# Refining a minibinder against a SnoaL-like protein

A lone aspartate supplies the only acidic side chain at this site on a SnoaL-like domain-containing protein from an unclassified Mycolicibacterium. The rest consists of loops rich in glycine, proline and hydrophobic residues, along with one face of a helix.

Target sequence: MKHDLIQRYRHIERLWVSQRWEDWVETTAPGYLFTPGLGPDRDAHATVAWSRALFQAFPDITQTVQHVVADATTAAGVTRFRATHTRTLDLGLGVPLMATGRAVDLVYVKLLDFDDGLVVRDRQVMDTVALLRALSAP

Starting design, an 89-residue minibinder: SKKENEKNKGIIKGLEGILEILRDEIIELQIKKKELAKEKREAEEEGDDEEEIEEIEEEMEIYQQMLLIVLILYVILFEAMHIIKREMQ

Modelled complex:
């Protein structure tokens, strides 16, 4: 059971970084809700839209899942996110962030709550000030 | 309650106005930062005015700090506004 959720966590992250959006949506339960750590909560389709905007601004995103733990219903992982800010970014905040050409390199924590093998709750915690500092760099 | 919702609508309207001002400031700061980066590149390509490059870099640091501060403020107020909107629904 725990190894299954750890493997599902890693699989879901691979789908996301590979931009396999149809497959990614199939991992979510009805009523899925994503709390991104910056900006409003999103359902599955809104999360895909937000994710597409990220890849548009950061076409070279890579992720390294550093550690994953799980209990019977929840998997929690630590992921290093790296990218270059080469196009205008819209984080759903109503303000465009012009390309800086600078590297973004940060770590985030994500908790995935599962119901019957599907993700029902997706909570992300990250250092928002570190992100904003990277996005405001010269 | 109806009275709380009317008060909250007033608060939201005020926050929207503040966010508009901050949005315009963020855009202006980004434009100025981009202009300074261009000036720095041109000075570097000419290869001769180290003091001028340093002055540009110092100015860029000022605009970077201003942009960071205004961005943090914008995010805080944006999140606060959307929390209030959710409570009204």
């Amino acid at each position: 059971m725990k190894h299954d959720l750890i493997q599902r966590y890693r699989h879901i992250e691979r789908l996301w970084v590979s931009q396999r959006w149809e497959d990614w949506v199939e991992t979510t339960a009805p009523g899925y809700l994503f709390t991104p750590g910056l900006g409003p909560d999103r359902d599955a389709h809104a999360t895909v839209a937000w994710s597409r905007a990220l890849f548009q601004a950061f076409p070279d995103i890579t992720q390294t899942v550093q550690h994953v733990v799980a209990d019977a219903t929840t998997a929690a992982g630590v992921t290093r996110f790296r990218a270059t800010h080469t196009r205008t970014l819209d984080l759903g905040l109503g303000v465009p962030l012009m390309a800086t050409g600078r590297a973004v390199d940060l770590v985030y924590v994500k908790l995935l709550d599962f119901d019957d093998g599907l993700v029902v709750r997706d909570r992300q915690v990250m250092d928002t000030v570190a992100l904003l500092r990277a996005l405001s760099a010269p | 309650s109806k009275k709380e919702n009317e008060k909250n609508k007033g608060i939201i309207k005020g926050l929207e106005g503040i966010l508009e001002i901050l949005r315009d400031e963020i855009i202006e700061l980004q434009i100025k930062k981009k202009e300074l980066a261009k000036e720095k590149r041109e000075a570097e390509e000419e290869g001769d005015d180290e003091e001028e490059i340093e002055e540009i870099e110092e100015e860029m640091e000022i605009y970077q700090q201003m942009l960071l501060i205004v961005l943090i403020l914008y995010v805080i107020l944006f999140e606060a506004m959307h929390i209030i909107k959710r409570e009204m629904q």

All structures and outcomes here are computed predictions, and none has been checked by experiment.

The binder meets the site with two helices. Helix 1 follows the target loop from Gly94 to Met98, while helix 2 runs from the target's Pro138, past Leu132, to Leu93 and Gly39. Each step edits the current lead, meaning the best design so far, and is compared with it.

## Step 1: Q64S

This edit outperforms the starting design in silico and becomes the current lead. On binder helix 2, Gln64 lies against the target's Ala137 and Pro138. Ser64 keeps the Pro138 contact and adds a hydrogen bond to the backbone of Ser136. A short polar side chain probably suits this close approach to the target's tail.

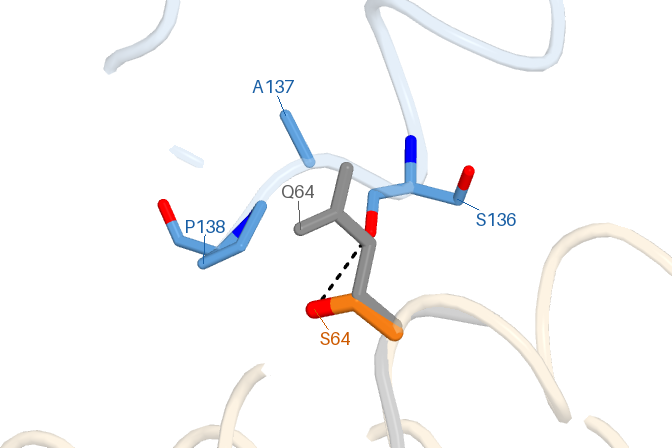
Q64S beside Ser136, Ala137 and Pro138, with the old side chain gray, the new one orange and target residues blue. Dashes in these pictures mark polar contacts in a single prediction; the text goes by what most predictions agree on, which may be fewer bonds.

## Step 2: K33L + E79Q

The pair scores about level with the current lead and is set aside. On helix 1, Leu33 trades lysine's hydrogen bonds to the backbone of target Ser136 and Ala137 for nonpolar contact with Pro138. On helix 2, Gln79 preserves glutamate's bond to the target's Gly39 backbone, and binder Val75 picks up target Leu132. Gains and losses may cancel.

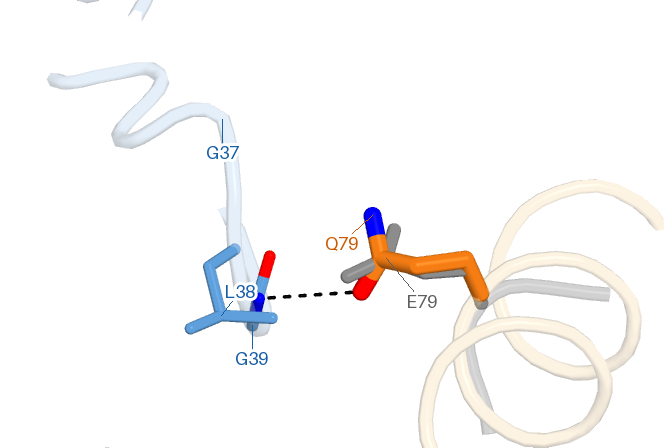
E79Q beside the target's Gly37, Leu38 and Gly39.

## Step 3: E61P + E79T

This variant is inferior by the score and is dropped. Binder position 61 only grazes target Pro138 with either residue, but proline can strain a helix. The shorter Thr79 loses the hydrogen bond to target Gly39, although binder Phe78 gains contact with Pro40. Either edit could be responsible.

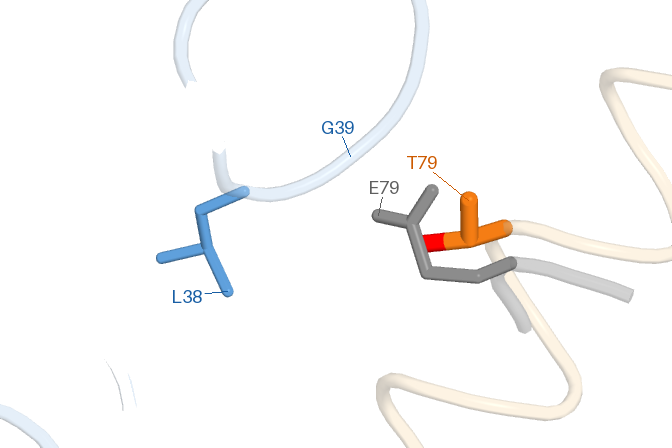
E79T near the target's Leu38 and Gly39.

## Step 4: S64D + E79P

The result is expected to be a weaker binder, so the current lead stays. Asp64 loses the bond to target Ser136, and Pro79 rests against Gly39 and Pro40 without hydrogen bonding. Other contacts shift too: binder Tyr74 leaves target Leu93 to bond with the Gly92 backbone, and binder Ile31 loses Met98. A proline within helix 2 may disturb the wider fit.

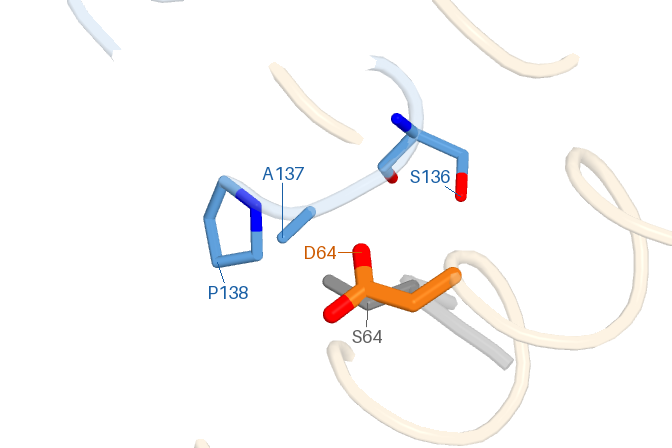
S64D beside the target's Ser136, Ala137 and Pro138.

## Step 5: A37F

The score is essentially unchanged, and the edit is not kept. Neither alanine nor phenylalanine at this helix 1 position makes steady contact with the target, so the added ring has no evident partner.

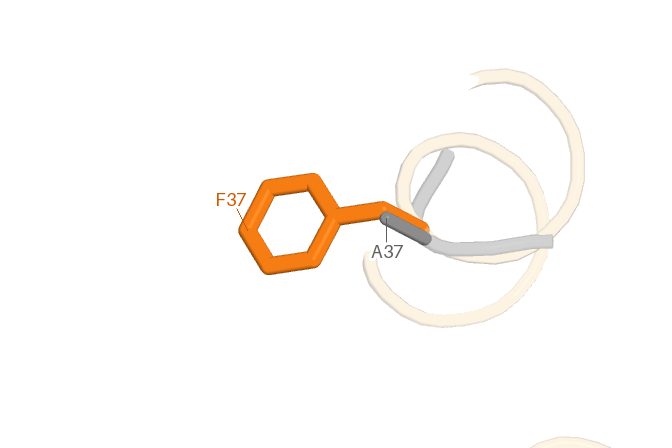
A37F, with no target residue close enough to draw.

## Step 6: E42Q + E61D + L68F + I69V

Together these perform much like the current lead and are left behind. Binder positions 42 and 69 have no steady target contact, and 61 still skims Pro138. Phe68 retains leucine's contacts with Leu132 and Arg133 on the target helix and extends to Val129. Binder Ile72 and Val75 also gain Leu132, yet the extra hydrophobic contact brings no net benefit.

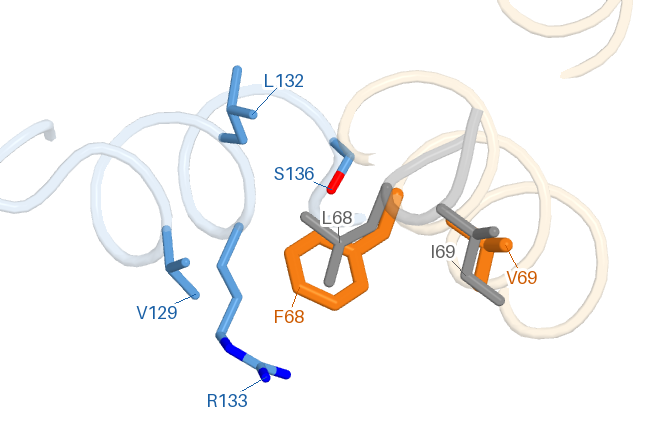
L68F and I69V near the target's Val129, Leu132, Arg133 and Ser136.

## Step 7: R23M + I26T + L71M + E79S

This combination underperforms by a wide margin in silico and is discarded. In the current lead, Arg23 and Ile26 on helix 1 cover target Val95. On helix 2, Leu71 lightly touches Leu97, Leu132 and Ser136, and Glu79 bonds to Gly39. The variant cannot be placed reliably on the target, so its contacts are unknown. Altering both helices may remove too much support at once.

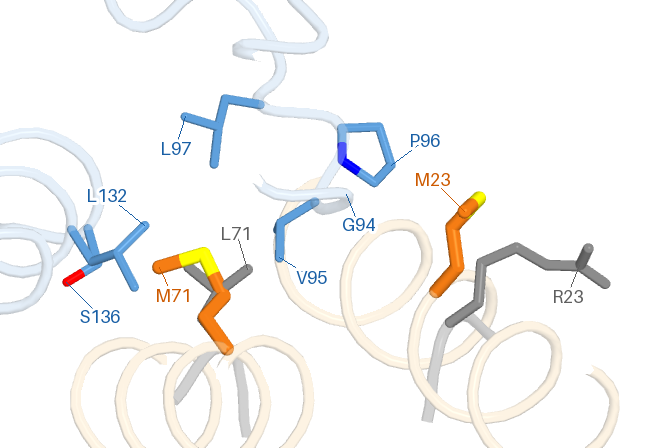
L71M and R23M, shown with the target's Gly94 to Leu97, Leu132 and Ser136.

## Step 8: F78W + H82Y

The pair is expected to give a stronger binder and becomes the current lead. On helix 2, Phe78 contacts only target Leu93, whereas the broader Trp78 also spans Gly39 and Pro40. Tyr82 keeps histidine's contact with Pro40 and adds a hydrogen bond to the Asp41 backbone. Flat rings suit the exposed surface of a glycine-proline loop, and both may contribute.

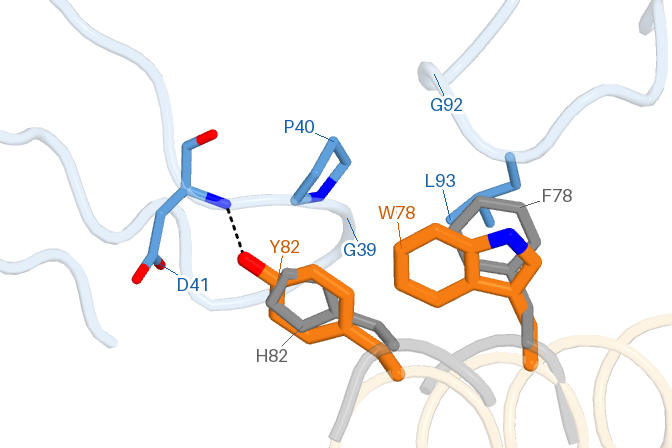
F78W and H82Y beside the target's Gly39, Pro40, Asp41, Gly92 and Leu93.

## Step 9: E55A + I83R

These edits make no appreciable difference to the score and are not retained. Both sit on helix 2 without steady target contact before or after, which probably explains why their changes in charge matter so little.

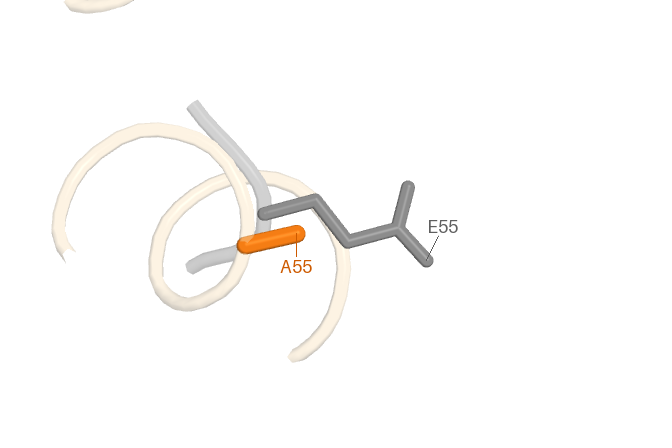
E55A, with no target residue near enough to show.

## Step 10: E61S + L71A

This design underperforms in silico, leaving the current lead in place. Ser61, like glutamate, only brushes target Pro138. Leu71, midway along helix 2, reaches target Leu97, while Ala71 contacts Leu132 instead. Losing that hydrophobic reach is a plausible cause, though the edits are not tested separately.

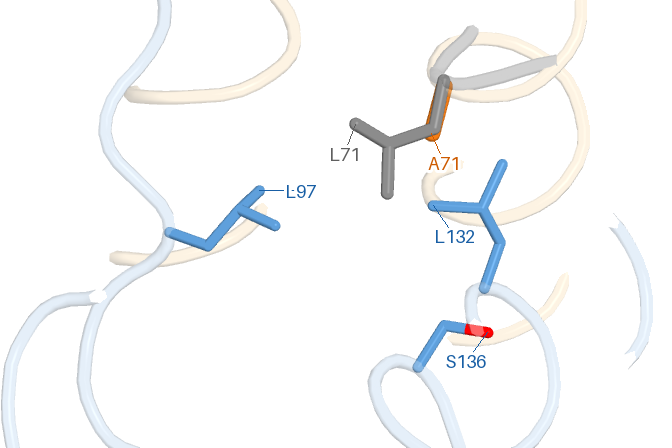
L71A near the target's Leu97, Leu132 and Ser136.

## Step 11: L68H + W78F

By the score, the variant is inferior, and it is rejected. His68 keeps the contacts with target Leu132 and Arg133 and adds a hydrogen bond to Ser136, but puts a polar ring beside a leucine. Phe78 gives up Gly39 and Pro40, retaining only Leu93, and binder Ile27 loses Pro96. This fits a role for tryptophan's breadth, although His68 may share the cost.

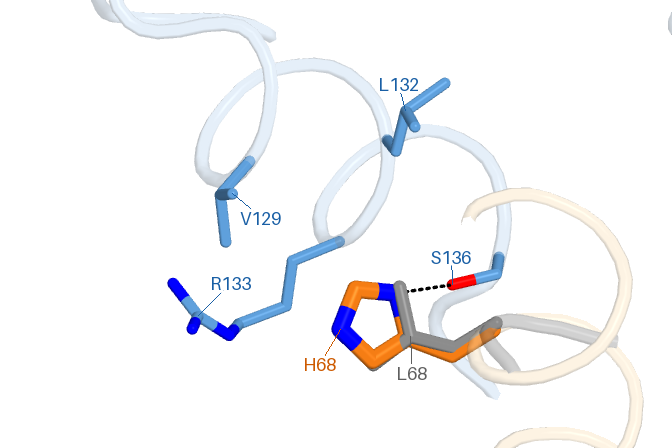
L68H beside the target's Val129, Leu132, Arg133 and Ser136.

## Step 12: E79L + Y82K

Predicted binding is about the same, so the current lead stands. Leu79 cannot make glutamate's bond to target Gly39 and only brushes Gly37. Lys82 gives up tyrosine's contacts, but bonds to the Gly39 backbone itself and forms a salt bridge with Asp41. One position may be compensating for the other.

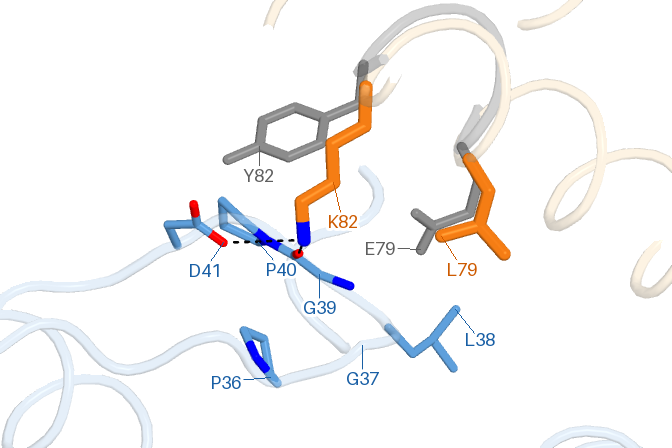
Y82K and E79L beside the target loop from Pro36 to Asp41.

## Step 13: I72M

The edit is neutral in silico and is not adopted. Ile72 on helix 2 lies at the fringe of target Val129 and Leu132, and the more flexible methionine merely skims Leu132. Neither fits closely here.

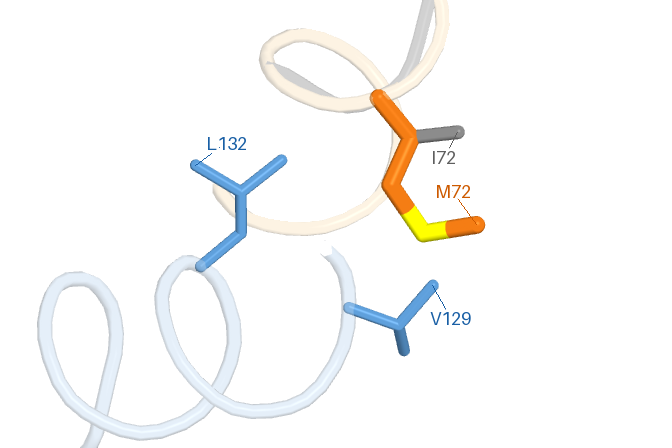
I72M near the target's Val129 and Leu132.

## Step 14: E79Q + R86K

The pair ties approximately with the current lead and is not carried forward. Gln79 maintains the hydrogen bond to target Gly39. Near the end of helix 2, Lys86 preserves arginine's salt bridge with Asp41, so either positive side chain appears to serve.

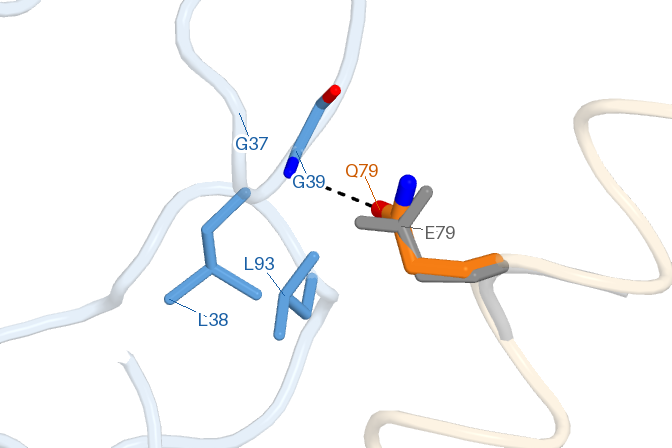
E79Q with the target's Gly37, Leu38, Gly39 and Leu93.

## Step 15: K34H

The score hardly moves, and lysine stays. Both side chains at this helix 1 position rest against target Met98. Binder Ile27 loses its contact with Pro96, at no evident cost.

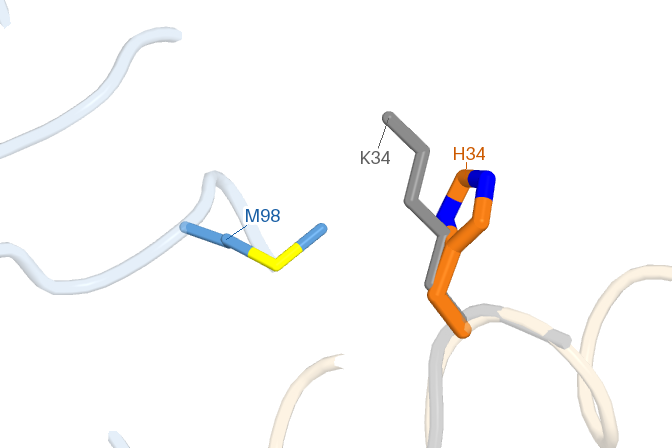
K34H beside the target's Met98.

## Step 16: A37F + V75A + E79Q + I83R

This set is superior by the score, and all its edits enter the current lead. Phe37 and Arg83 make no steady target contact. On helix 2, Val75 sits against target Leu38, whereas Ala75 only grazes Leu38 and Leu132. Gln79 now contacts Leu38 while keeping the Gly39 bond. Binder Ile72 gains target Val129 and Trp78 bonds to the Leu93 backbone, though Ile27 loses Pro96.

The smaller Ala75 may let helix 2 settle more snugly. It is the only edit not already seen in a neutral variant, but without a separate test the gain belongs to the combination.

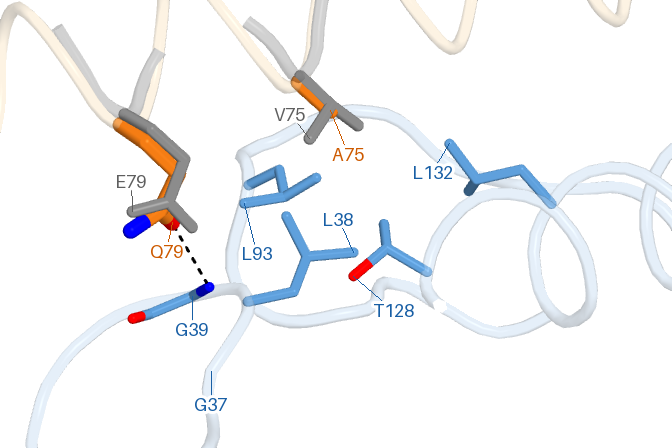
E79Q and V75A with the target's Gly37 to Gly39, Leu93, Thr128 and Leu132.

## Step 17: I72V

The variant is comparable by the score and is passed over. Shortening binder Ile72 to valine removes its contact with target Val129 and leaves a light touch on Leu132. The Val129 contact therefore seems dispensable.

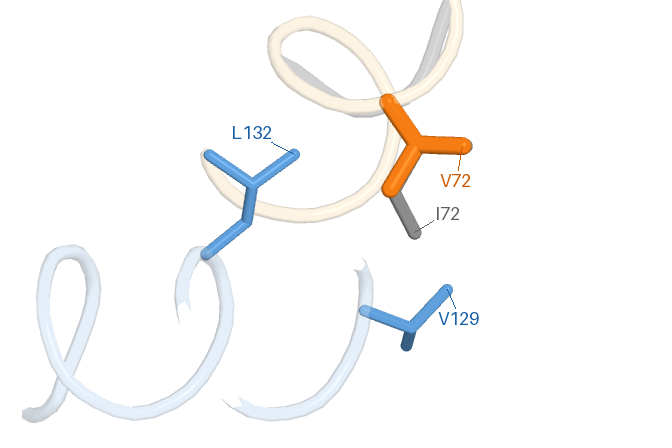
I72V near the target's Val129 and Leu132.

## Step 18: K34H

Expected binding is again little changed, and the edit is not kept. In this lead, binder Lys34 has no steady target contact. His34 reaches target Met98, but that added contact yields no clear advantage.

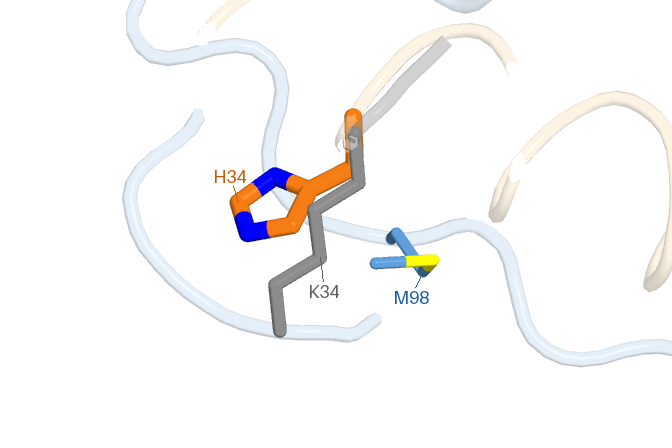
K34H next to the target's Met98.

## What this target wants from a binder

The best design comes from step 16 and carries A37F + Q64S + V75A + F78W + E79Q + H82Y + I83R. It far outperforms the starting design in silico, and its interface is predicted with confidence.

Final design: SKKENEKNKGIIKGLEGILEILRDEIIELQIKKKELFKEKREAEEEGDDEEEIEEIEEEMEIYSQMLLIVLILYAILWQAMYRIKREMQ

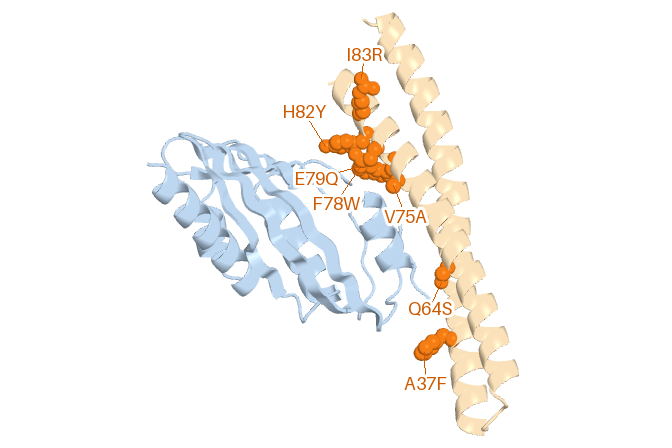
The final complex, with the target pale blue, the binder pale orange and side chains that differ from the start as orange spheres.

The predictions favor a binder that combines hydrophobic contact with hydrogen bonds to the target's exposed backbone. On helix 2, they favor a small polar residue at 64, where serine bonds to target Ser136, the only gain traced to a single edit. They also favor hydrophobic side chains at 68 and 71, facing Leu132 and Leu97, and broad aromatics at 78 and 82 over Pro40. Small Ala75 with hydrogen-bonding Gln79 suits the target's Leu38 and Gly39, at least in combination. Target Asp41 pairs with a positive residue at binder position 86.

The modelled interface also retains binder Arg23, Ile26, Gln30 and Tyr74 along the target loop from Leu93 to Met98, and Lys33 against the backbone of Ser136 and Ala137. None of these is tested alone.

Judging from combined edits, the predictions argue against prolines within helix 2, shrinking positions 71 or 78, and changing several contacts on both helices at once. Swaps at the fringe, such as those at 34 and 72, offer little, and an extra contact does not by itself make a better-scoring design.